# Nanobody substitutions against 7,8-dihydroneopterin aldolase

The target is 7,8-dihydroneopterin aldolase from the Terrabacteria group, possibly a single domain of it.

Target sequence: MADRIELKGLKAHGYHGCLDFERRDGQDFICDVTLWLDFSGAAASDELDDTVNYADIAATAHGILTGTPRNLIETVATEIAEAVLADDDARAERGLSPLLHAVEVTIHKPHAPIPLDFDDAAVTARRSRKKRLA

Starting nanobody (VHH), numbered sequentially along the chain: QVQLQESGGGLVQAGGSLRLSCAVSGSISNIIREDWYRQAPGKQRELVASLIGGILTNYADSVKGRFTITRDNAKNTVYLQMNSLKPEDTAVYYCHALVILADGSSKAYHYWGQGTQVTVSS

Predicted structure:
């Protein structure tokens, strides 16, 4: 029963793929990110430090999508999810607790070079935190 | 294990230039983000420049137009070119990286260098 924050439809031009023309020419990718958390504290305090800033999530996702080419969009989705969790962990360096329970990242590749008619090809990576002893 | 080794700090006159280097070593699958931070005495550590995915750059307002972050992929080294230096740029500069290790986990980890002193005399 967690609250969530969603960033949907982030478009980026990137060079992910296994084929030479994908690496040369690139294509448009679309990213959705869902963050699972409890933001009731942030709603009460109205403080940015008490939530996850979706502008930071967007910059992270966009940088990875436009950055180092990967063979698989599974890899891209996984790296975005893990980067988001690592930044949440780094809140401890500012004396703050981690906020996220889970991250879900979907990467759409609607122009995947498949010689068939289809609307979209997409993968979803989900990463959850294990419960900790208190 | 991943190690970050800064170099290139020193004493420079105002208006001068300096290039910091950060060599990144270890069993790395991917480097997701590389940053330069700085900390002046009595101040909080602040982000100076970021390089995300090897391409997307971001800079603190105080250094825009004067500092440039780049990397050499062959040497696995990130640089901070600092031009038009001012006395207020005096600080310890730290290299930081967010890294996926080559251990099959896909987890990302933060790593920090030891810092290098930059002193700008007026």
């Amino acid at each position: 029963m967690a609250d969530r924050i969603e960033l949907k439809g982030l478009k980026a031009h990137g060079y992910h793929g296994c084929l030479d023309f994908e690496r040369r020419d690139g294509q448009d990718f679309i990213c959705d990110v869902t963050l699972w958390l409890d933001f009731s504290g942030a709603a009460a305090s109205d403080e940015l430090d008490d939530t996850v800033n979706y502008a930071d999530i967007a910059a992270t996702a966009h940088g990875i999508l436009t950055g180092t080419p990967r063979n698989l969009i599974e890899t891209v989705a996984t790296e975005i999810a893990e980067a988001v969790l690592a930044d949440d962990d780094a809140r401890a360096e500012r004396g703050l607790s981690p906020l996220l329970h889970a991250v879900e990242v979907t990467i759409h590749k609607p122009h995947a070079p498949i010689p068939l008619d289809f609307d979209d090809a997409a993968v979803t990576a989900r990463r959850s935190r294990k419960k900790r002893l208190a | 294990q991943v190690q970050l080794q800064e170099s290139g700090g020193g004493l420079v006159q105002a208006g001068g230039s300096l290039r910091l280097s950060c060599a990144v070593s270890g069993s790395i699958s991917n480097i997701i983000r590389e940053d330069w931070y700085r900390q002046a005495p009595g101040k909080q550590r602040e982000l100076v420049a970021s390089l995300i995915g090897g391409i997307l750059t971001n800079y603190a307002d105080s250094v825009k137009g004067r500092f440039t972050i780049t990397r050499d992929n062959a040497k696995n080294t990130v640089y901070l070119q600092m031009n038009s230096l001012k006395p207020e740029d005096t600080a310890v500069y730290y290299c930081h990286a967010l890294v996926i290790l080559a251990d099959g986990s896909s987890k990302a980890y933060h790593y920090w260098g030891q810092g290098t002193q930059v002193t700008v005399s007026s």

All structures and effects described here are model predictions, and none has been checked by experiment.

## 1. Gly53 to Tyr

Changing Gly53 to Tyr in CDR2 gives a predicted loss against the starting design. The glycine only grazes target Gly63 and Gly67, whereas the tyrosine rests on Gly63 and hydrogen bonds to its backbone. Binder Ile52 meanwhile leaves Gly63 for target Asp56. The ring may be displacing its neighbour, and new contacts in CDR1 apparently do not compensate. The starting design remains the parent, meaning the best design so far.

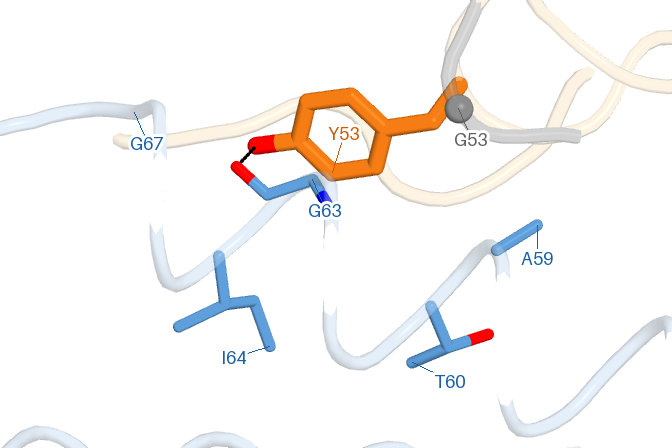
Gly53 to Tyr, with the old residue in gray, the new one in orange, and target residues including Gly63 and Gly67 in blue. The close-ups each come from a single predicted structure, whose polar contacts are dashed; the discussion ignores those that don't recur across predictions.

## 2. Leu98 to Phe

With Leu98 to Phe in CDR3, the nanobody is more likely to bind, by the model. Leucine lies against target Ala83, while phenylalanine covers Ala86 too. These small helical residues plausibly leave room for a broad ring.

Binder Ile32 gains packing on target Thr60, binder Ile100 on target Ile64, and the backbone of binder Ser29 bonds to target Thr68. The losses include a salt bridge from binder Arg33 to target Asp87. Phe98 is carried forward.

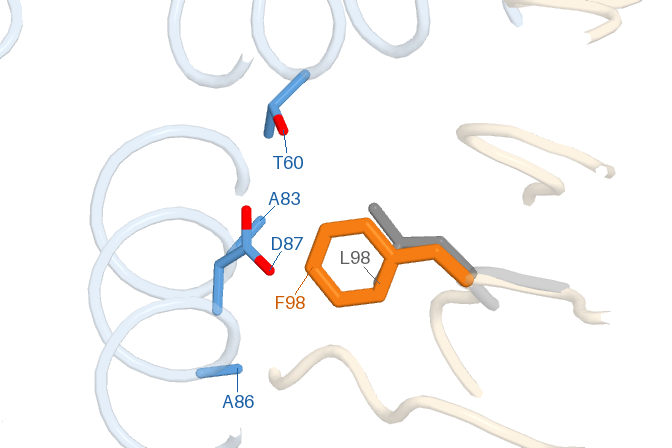
Leu98 to Phe beside target Thr60, Ala83, Ala86 and Asp87.

## 3. Ser105 to Gly and Ser106 to Phe

Ser105 to Gly and Ser106 to Phe, both in CDR3, together bring a predicted gain. Position 105 has no lasting contact with the target before or after. Ser106 just brushes target Thr78, Glu79 and Glu82, but Phe106 lies across them and reaches Thr75. Threonine methyl groups and the carbon stems of glutamates can give a ring a good seat, even on a polar helix.

Hydrogen bonds are also gained from the binder's Ser29 backbone to target Arg70 and from binder Asn30 to target Glu79. The substitutions are not made separately here, so the gain belongs to the pair, and both join the parent.

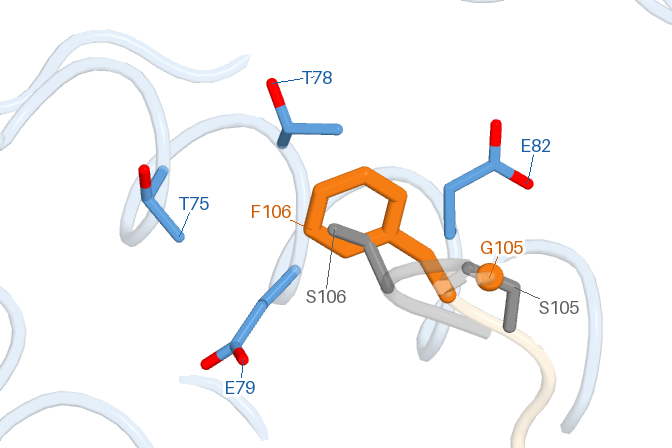
Ser105 to Gly and Ser106 to Phe, with target Thr75, Thr78, Glu79 and Glu82.

## 4. Ile32 to Ala

Trimming Ile32 to Ala in CDR1 causes a large predicted loss. Isoleucine sits against target Thr60 and Ile64, while alanine hardly reaches Thr60. The nanobody shifts, and its Ser29 and Asn30 lose hydrogen bonds to target Arg70 and Thr68, respectively. This suggests that the bulk of Ile32 helps hold CDR1 in place.

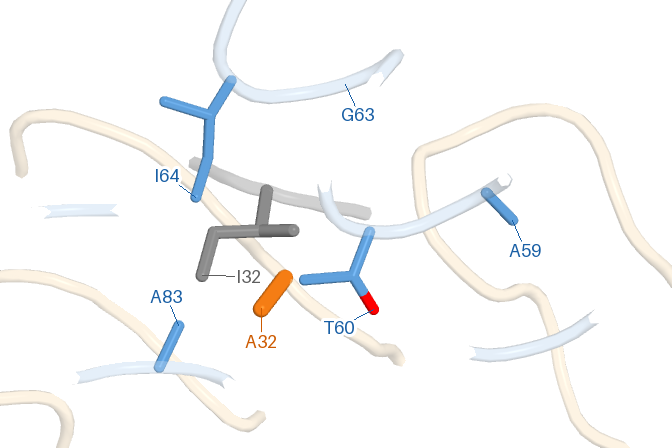
Ile32 to Ala near target Thr60, Ile64 and Ala83.

## 5. Arg33 to Pro

The Arg33 to Pro mutant is far less likely to bind, by the model. In the parent this CDR1 arginine only skims target Ala59, so its contacts explain little. The mutant cannot be placed reliably on the target. Proline removes a backbone NH and restricts the chain, which may distort the segment carrying binder Ile32.

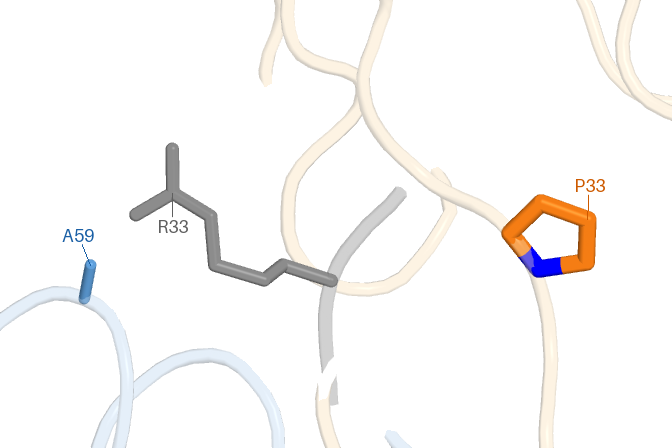
Arg33 to Pro, laid onto the parent's pose near target Ala59.

## 6. Ile52 to Leu

Swapping Ile52 to Leu in CDR2 produces a large predicted loss. Isoleucine touches target Ala59 and His62, and leucine keeps only Ala59. Further away, binder Asn30 loses its bond to target Glu79, and binder Phe106 comes off target Glu82. Since the isomers are equal in size, the position of the branch probably matters to the fit.

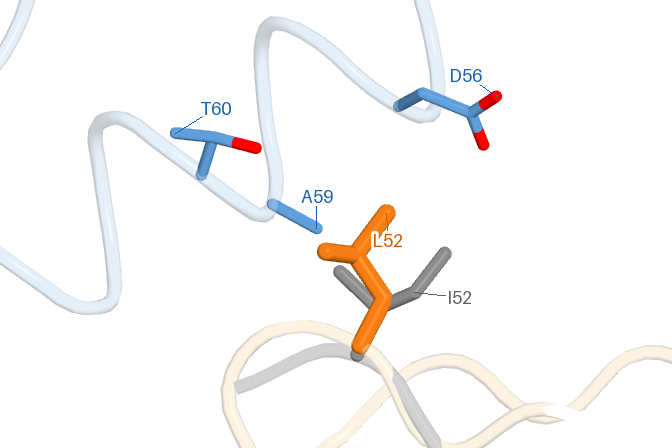
Ile52 to Leu beside target Asp56, Ala59 and Thr60.

## 7. Ile32 to Val

Shortening Ile32 to Val makes binding less likely, by the model. Valine still meets target Thr60 and Ile64, so the contacts alone do not account for the result. Being one carbon smaller, it may fill the space less completely, which would fit the larger loss with alanine.

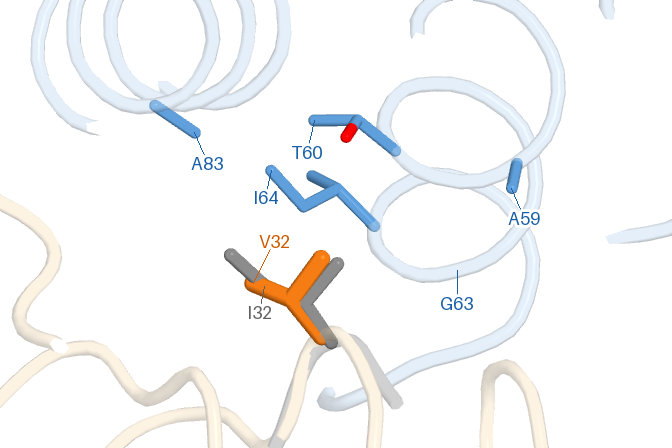
Ile32 to Val with target Thr60, Ile64 and their neighbours.

## 8. Ala108 to Glu

For Ala108 to Glu in CDR3, the result is a large predicted loss. The parent's alanine nestles against target Ala83, and the model finds no dependable arrangement for the mutant. Glutamate may be too long for this spot, and its charge is probably unwelcome near target Asp87.

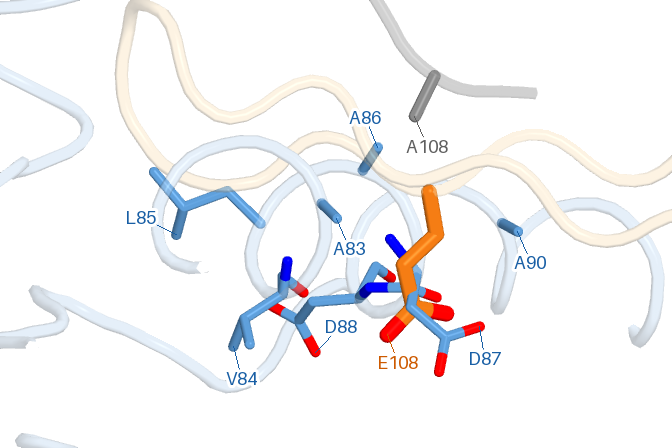
Ala108 to Glu, laid onto the parent's pose near target Ala83, Ala86 and Asp87.

## 9. Ile52 to Leu and Ile100 to Leu

Combining Ile52 to Leu in CDR2 with Ile100 to Leu in CDR3 leaves the nanobody much less likely to bind, by the model. Leu52 keeps target Ala59 but trades His62 for Asp56. Leu100 touches target Ile64 and Glu79, just as isoleucine does.

The binder's Arg33 regains its salt bridge, while its Ser29 and Asn30 lose hydrogen bonds to target Arg70, Thr68 and Glu79. Leu52 alone already gives a large loss, so the effect of Leu100 stays unknown.

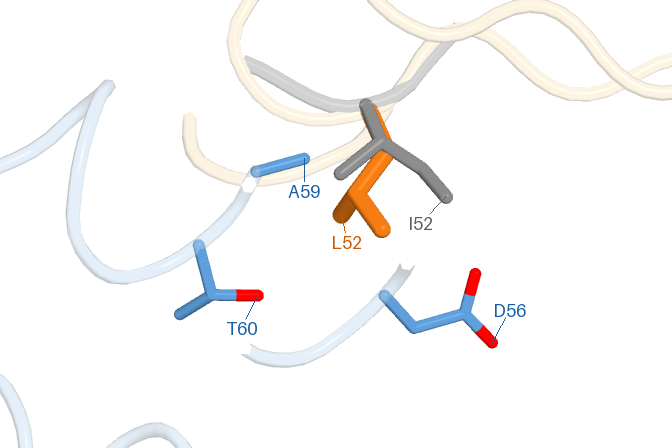
The Ile52 to Leu substitution of this mutant, with target Asp56, Ala59 and Thr60.

## 10. Ile55 to Asn

Ile55 to Asn in CDR2 yields a predicted gain. Isoleucine makes only glancing contact with target Thr66, and asparagine has no persistent partner. The new interaction is next door, where the backbone of binder Gly54 hydrogen bonds to Thr66. Asparagine suits turns and solvent exposure better than isoleucine, so it may let the loop settle into that bond. Asn55 becomes part of the parent.

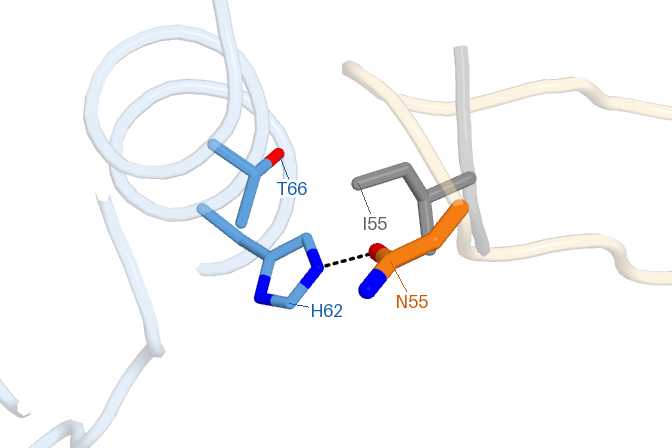
Ile55 to Asn near target His62 and Thr66.

## 11. Phe106 to Tyr

Taking Phe106 to Tyr gives a predicted loss. The ring stays on target Thr75, Thr78 and Glu79 but gives up Glu82. The hydrogen bonds from binder Asn30 to target Glu79 and from binder Gly54 to target Thr66 also disappear. Making room for the added hydroxyl may nudge the ring off its preferred seat.

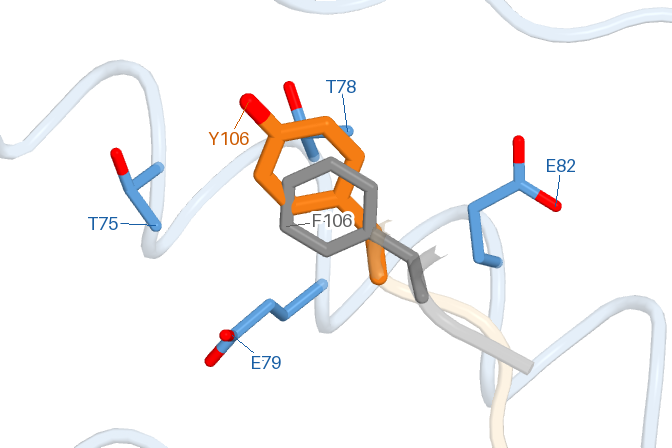
Phe106 to Tyr alongside target Thr75, Thr78, Glu79 and Glu82.

## 12. Ser29 to Gly and Phe98 to Ile

A mutant carrying Ser29 to Gly in CDR1 and Phe98 to Ile in CDR3 is less likely to bind, by the model. Gly29 keeps the backbone bond to target Thr68 but loses serine's bonds to Arg70. Phe98 covers target Ala83 and Asp87 in the current parent, whereas Ile98 touches Ala86.

The nanobody moves, with its Arg33 pairing with target Asp87 and its Gly54 and Leu56 letting go of target Thr66 and His62. The missing hydroxyl, the missing ring or both could be responsible.

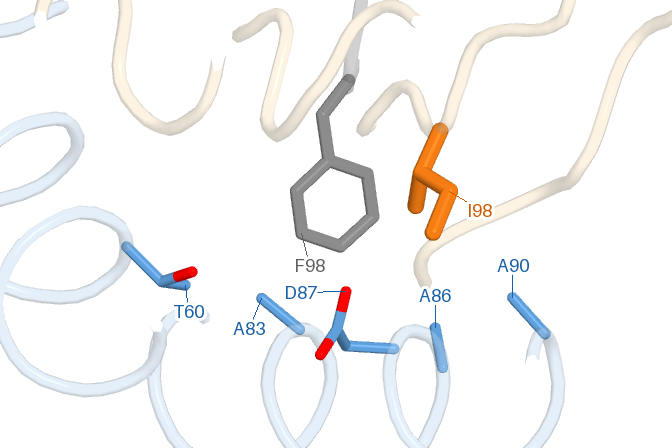
The Phe98 to Ile substitution among target Ala83, Ala86, Asp87 and Ala90.

## 13. Ile32 to Asn

Converting Ile32 to Asn leads to a large predicted loss. No trustworthy complex emerges, so there are no new contacts to compare. An amide is presumably a poor replacement for hydrocarbon against target Thr60 and Ile64. Taken with alanine and valine, this suggests that the position needs both bulk and nonpolar character.

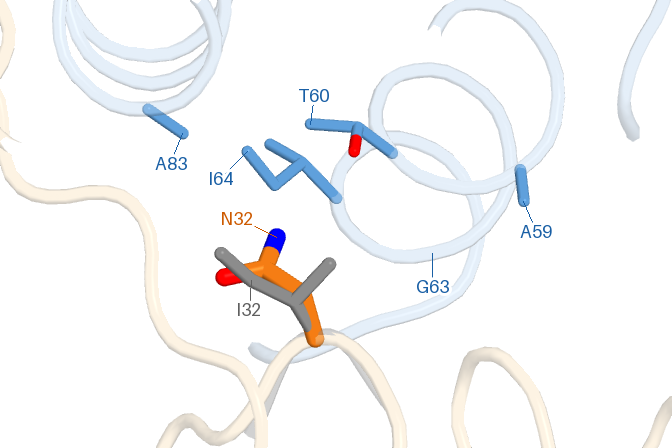
Ile32 to Asn, laid onto the parent's pose near target Thr60 and Ile64.

## 14. Gly54 to Tyr and Phe98 to Met

Pairing Gly54 to Tyr with Phe98 to Met makes binding far less likely, by the model. Tyr54 leans on the target loop at Gly67 and Thr68, in place of glycine's backbone bond to Thr66. Met98 retains target Ala83 and Asp87.

Elsewhere in CDR3, Ile100 loses target Ile64, and Phe106 loses target Glu79 and Glu82. That looser packing may explain the result, but it cannot be assigned to either substitution.

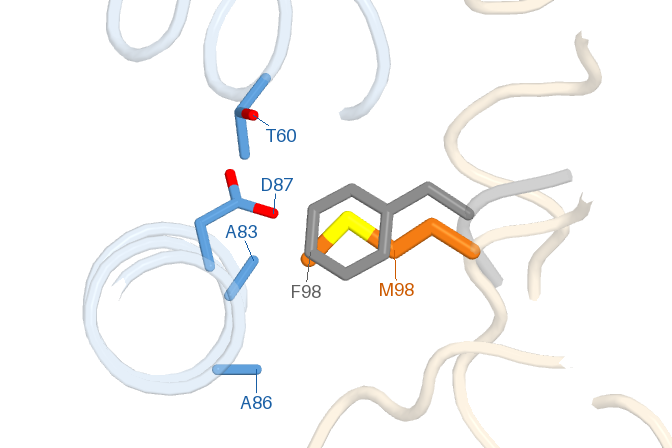
The Phe98 to Met substitution with target Thr60, Ala83, Ala86 and Asp87.

## 15. Phe98 to Leu

Returning Phe98 to Leu brings a large predicted loss. Leucine holds target Ala83 but not Asp87. Contacts of the starting design reappear, including binder Arg33 with target Asp87 and binder His110 with the backbone of target Ala86. Meanwhile binder Ser29 and Asn30 lose bonds to the target loop at Thr68 and Arg70. As in mutant 2, the ring seems to favor a seating that brings CDR1 onto that loop.

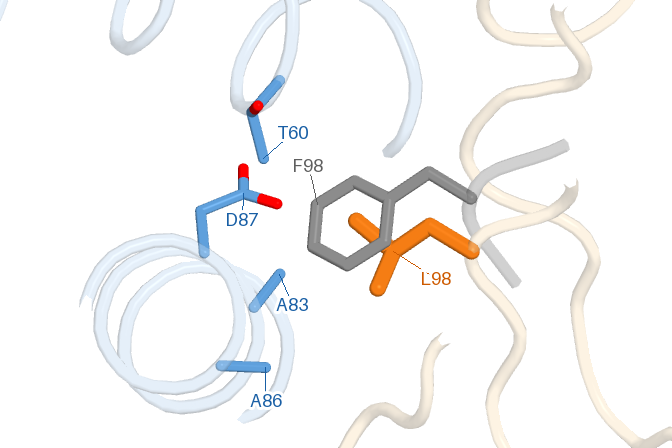
Phe98 to Leu next to target Thr60, Ala83, Ala86 and Asp87.

## 16. Phe106 to Ser and His110 to Pro

With Phe106 to Ser and His110 to Pro in CDR3, the model rates binding as much less likely. It cannot settle on a placement for this mutant. Serine lacks the ring that spans target Thr75, Thr78, Glu79 and Glu82. Proline cannot donate histidine's hydrogen bond to target Asp87, and it may bend the loop as well. Their separate costs are unknown.

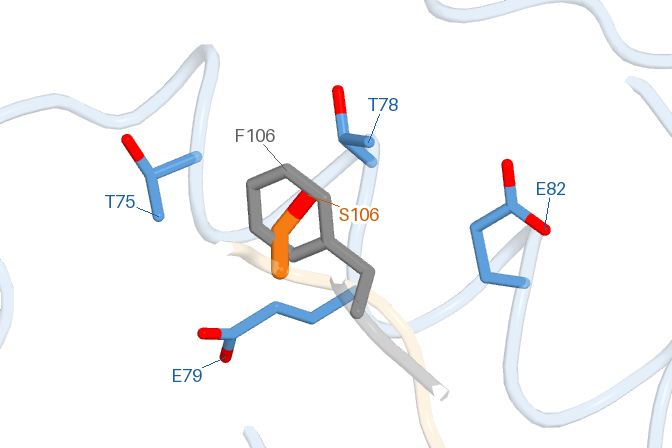
The Phe106 to Ser substitution with target Thr75, Thr78, Glu79 and Glu82.

## 17. Leu56 to Pro and Phe106 to Met

Leu56 to Pro in CDR2, together with Phe106 to Met, gives a large predicted loss. Leucine rests on target His62, while proline makes no consistent contact, and the nearby bond from binder Gly54 to target Thr66 goes too. Met106 keeps target Thr75, Thr78 and Glu79 but, like tyrosine, misses Glu82. Both sites lose packing, and either could drive the result.

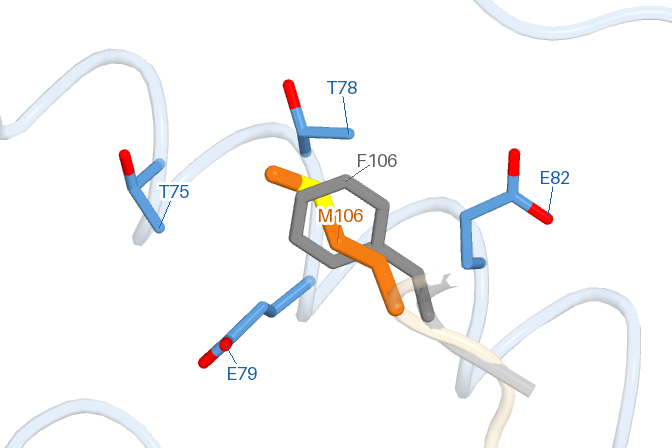
The Phe106 to Met substitution beside target Thr75, Thr78, Glu79 and Glu82.

## 18. Gly54 to Pro

Changing Gly54 to Pro leaves predicted binding essentially unchanged. Proline presses against target Thr66 instead of hydrogen bonding to it. Binder Ile100 loses target Ile64, and binder Phe106 loses target Thr75. The new packing or a stiffer turn may offset those losses. The parent keeps Gly54.

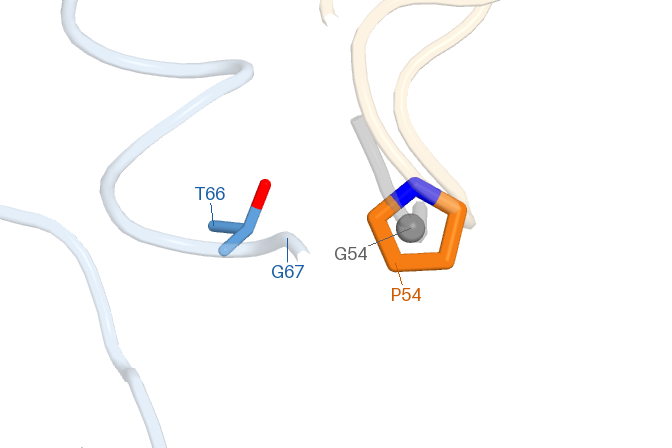
Gly54 to Pro near target Thr66 and Gly67.

## The best design and what this target wants

The best design is mutant 10, which carries Ile55 to Asn, Leu98 to Phe, Ser105 to Gly and Ser106 to Phe. By the model it is far more likely to bind than the starting nanobody, and its interface is predicted with confidence.

Final sequence: QVQLQESGGGLVQAGGSLRLSCAVSGSISNIIREDWYRQAPGKQRELVASLIGGNLTNYADSVKGRFTITRDNAKNTVYLQMNSLKPEDTAVYYCHAFVILADGGFKAYHYWGQGTQVTVSS

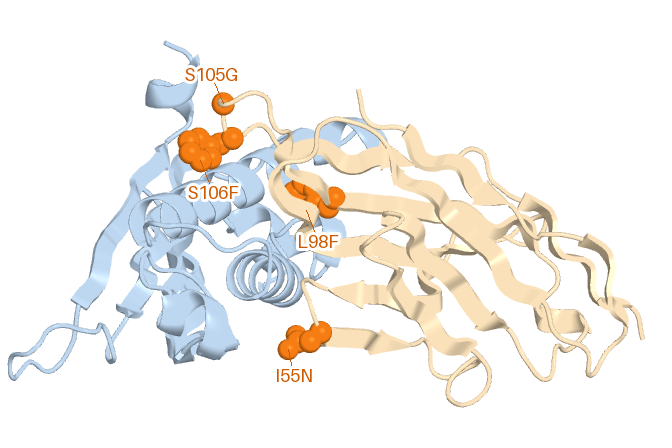
The whole final complex, with the target in pale blue, the binder in pale orange and the side chains that differ from the start as orange spheres.

The predictions favor closely fitted nonpolar side chains on the target's helices. In CDR3, that means Phe98 over target Ala83 and Asp87, and Phe106, introduced with Gly105, across target Thr75, Thr78, Glu79 and Glu82. Isoleucine is preferred at binder position 32, against target Thr60 and Ile64, and at position 52, against target Ala59. Binder Leu56, Ile100 and the small Ala108 complete the packing, on target His62, Ile64 and Ala83 respectively.

Around this packing, the predictions favor hydrogen bonds: binder Ser29 and Asn30 to target Thr68, Arg70 and Glu79, binder His110 to target Asp87, and the binder's Gly54 backbone to target Thr66. Asparagine is preferred over isoleucine at binder position 55, and proline is tolerated at 54.

In the binder, the predictions argue against a smaller or polar residue at 32, proline at 33, leucine at 52 or 98, tyrosine at 106 and glutamate at 108. They also give no reason to chase the salt bridge from binder Arg33 to target Asp87, since every mutant that restores it shows a predicted loss.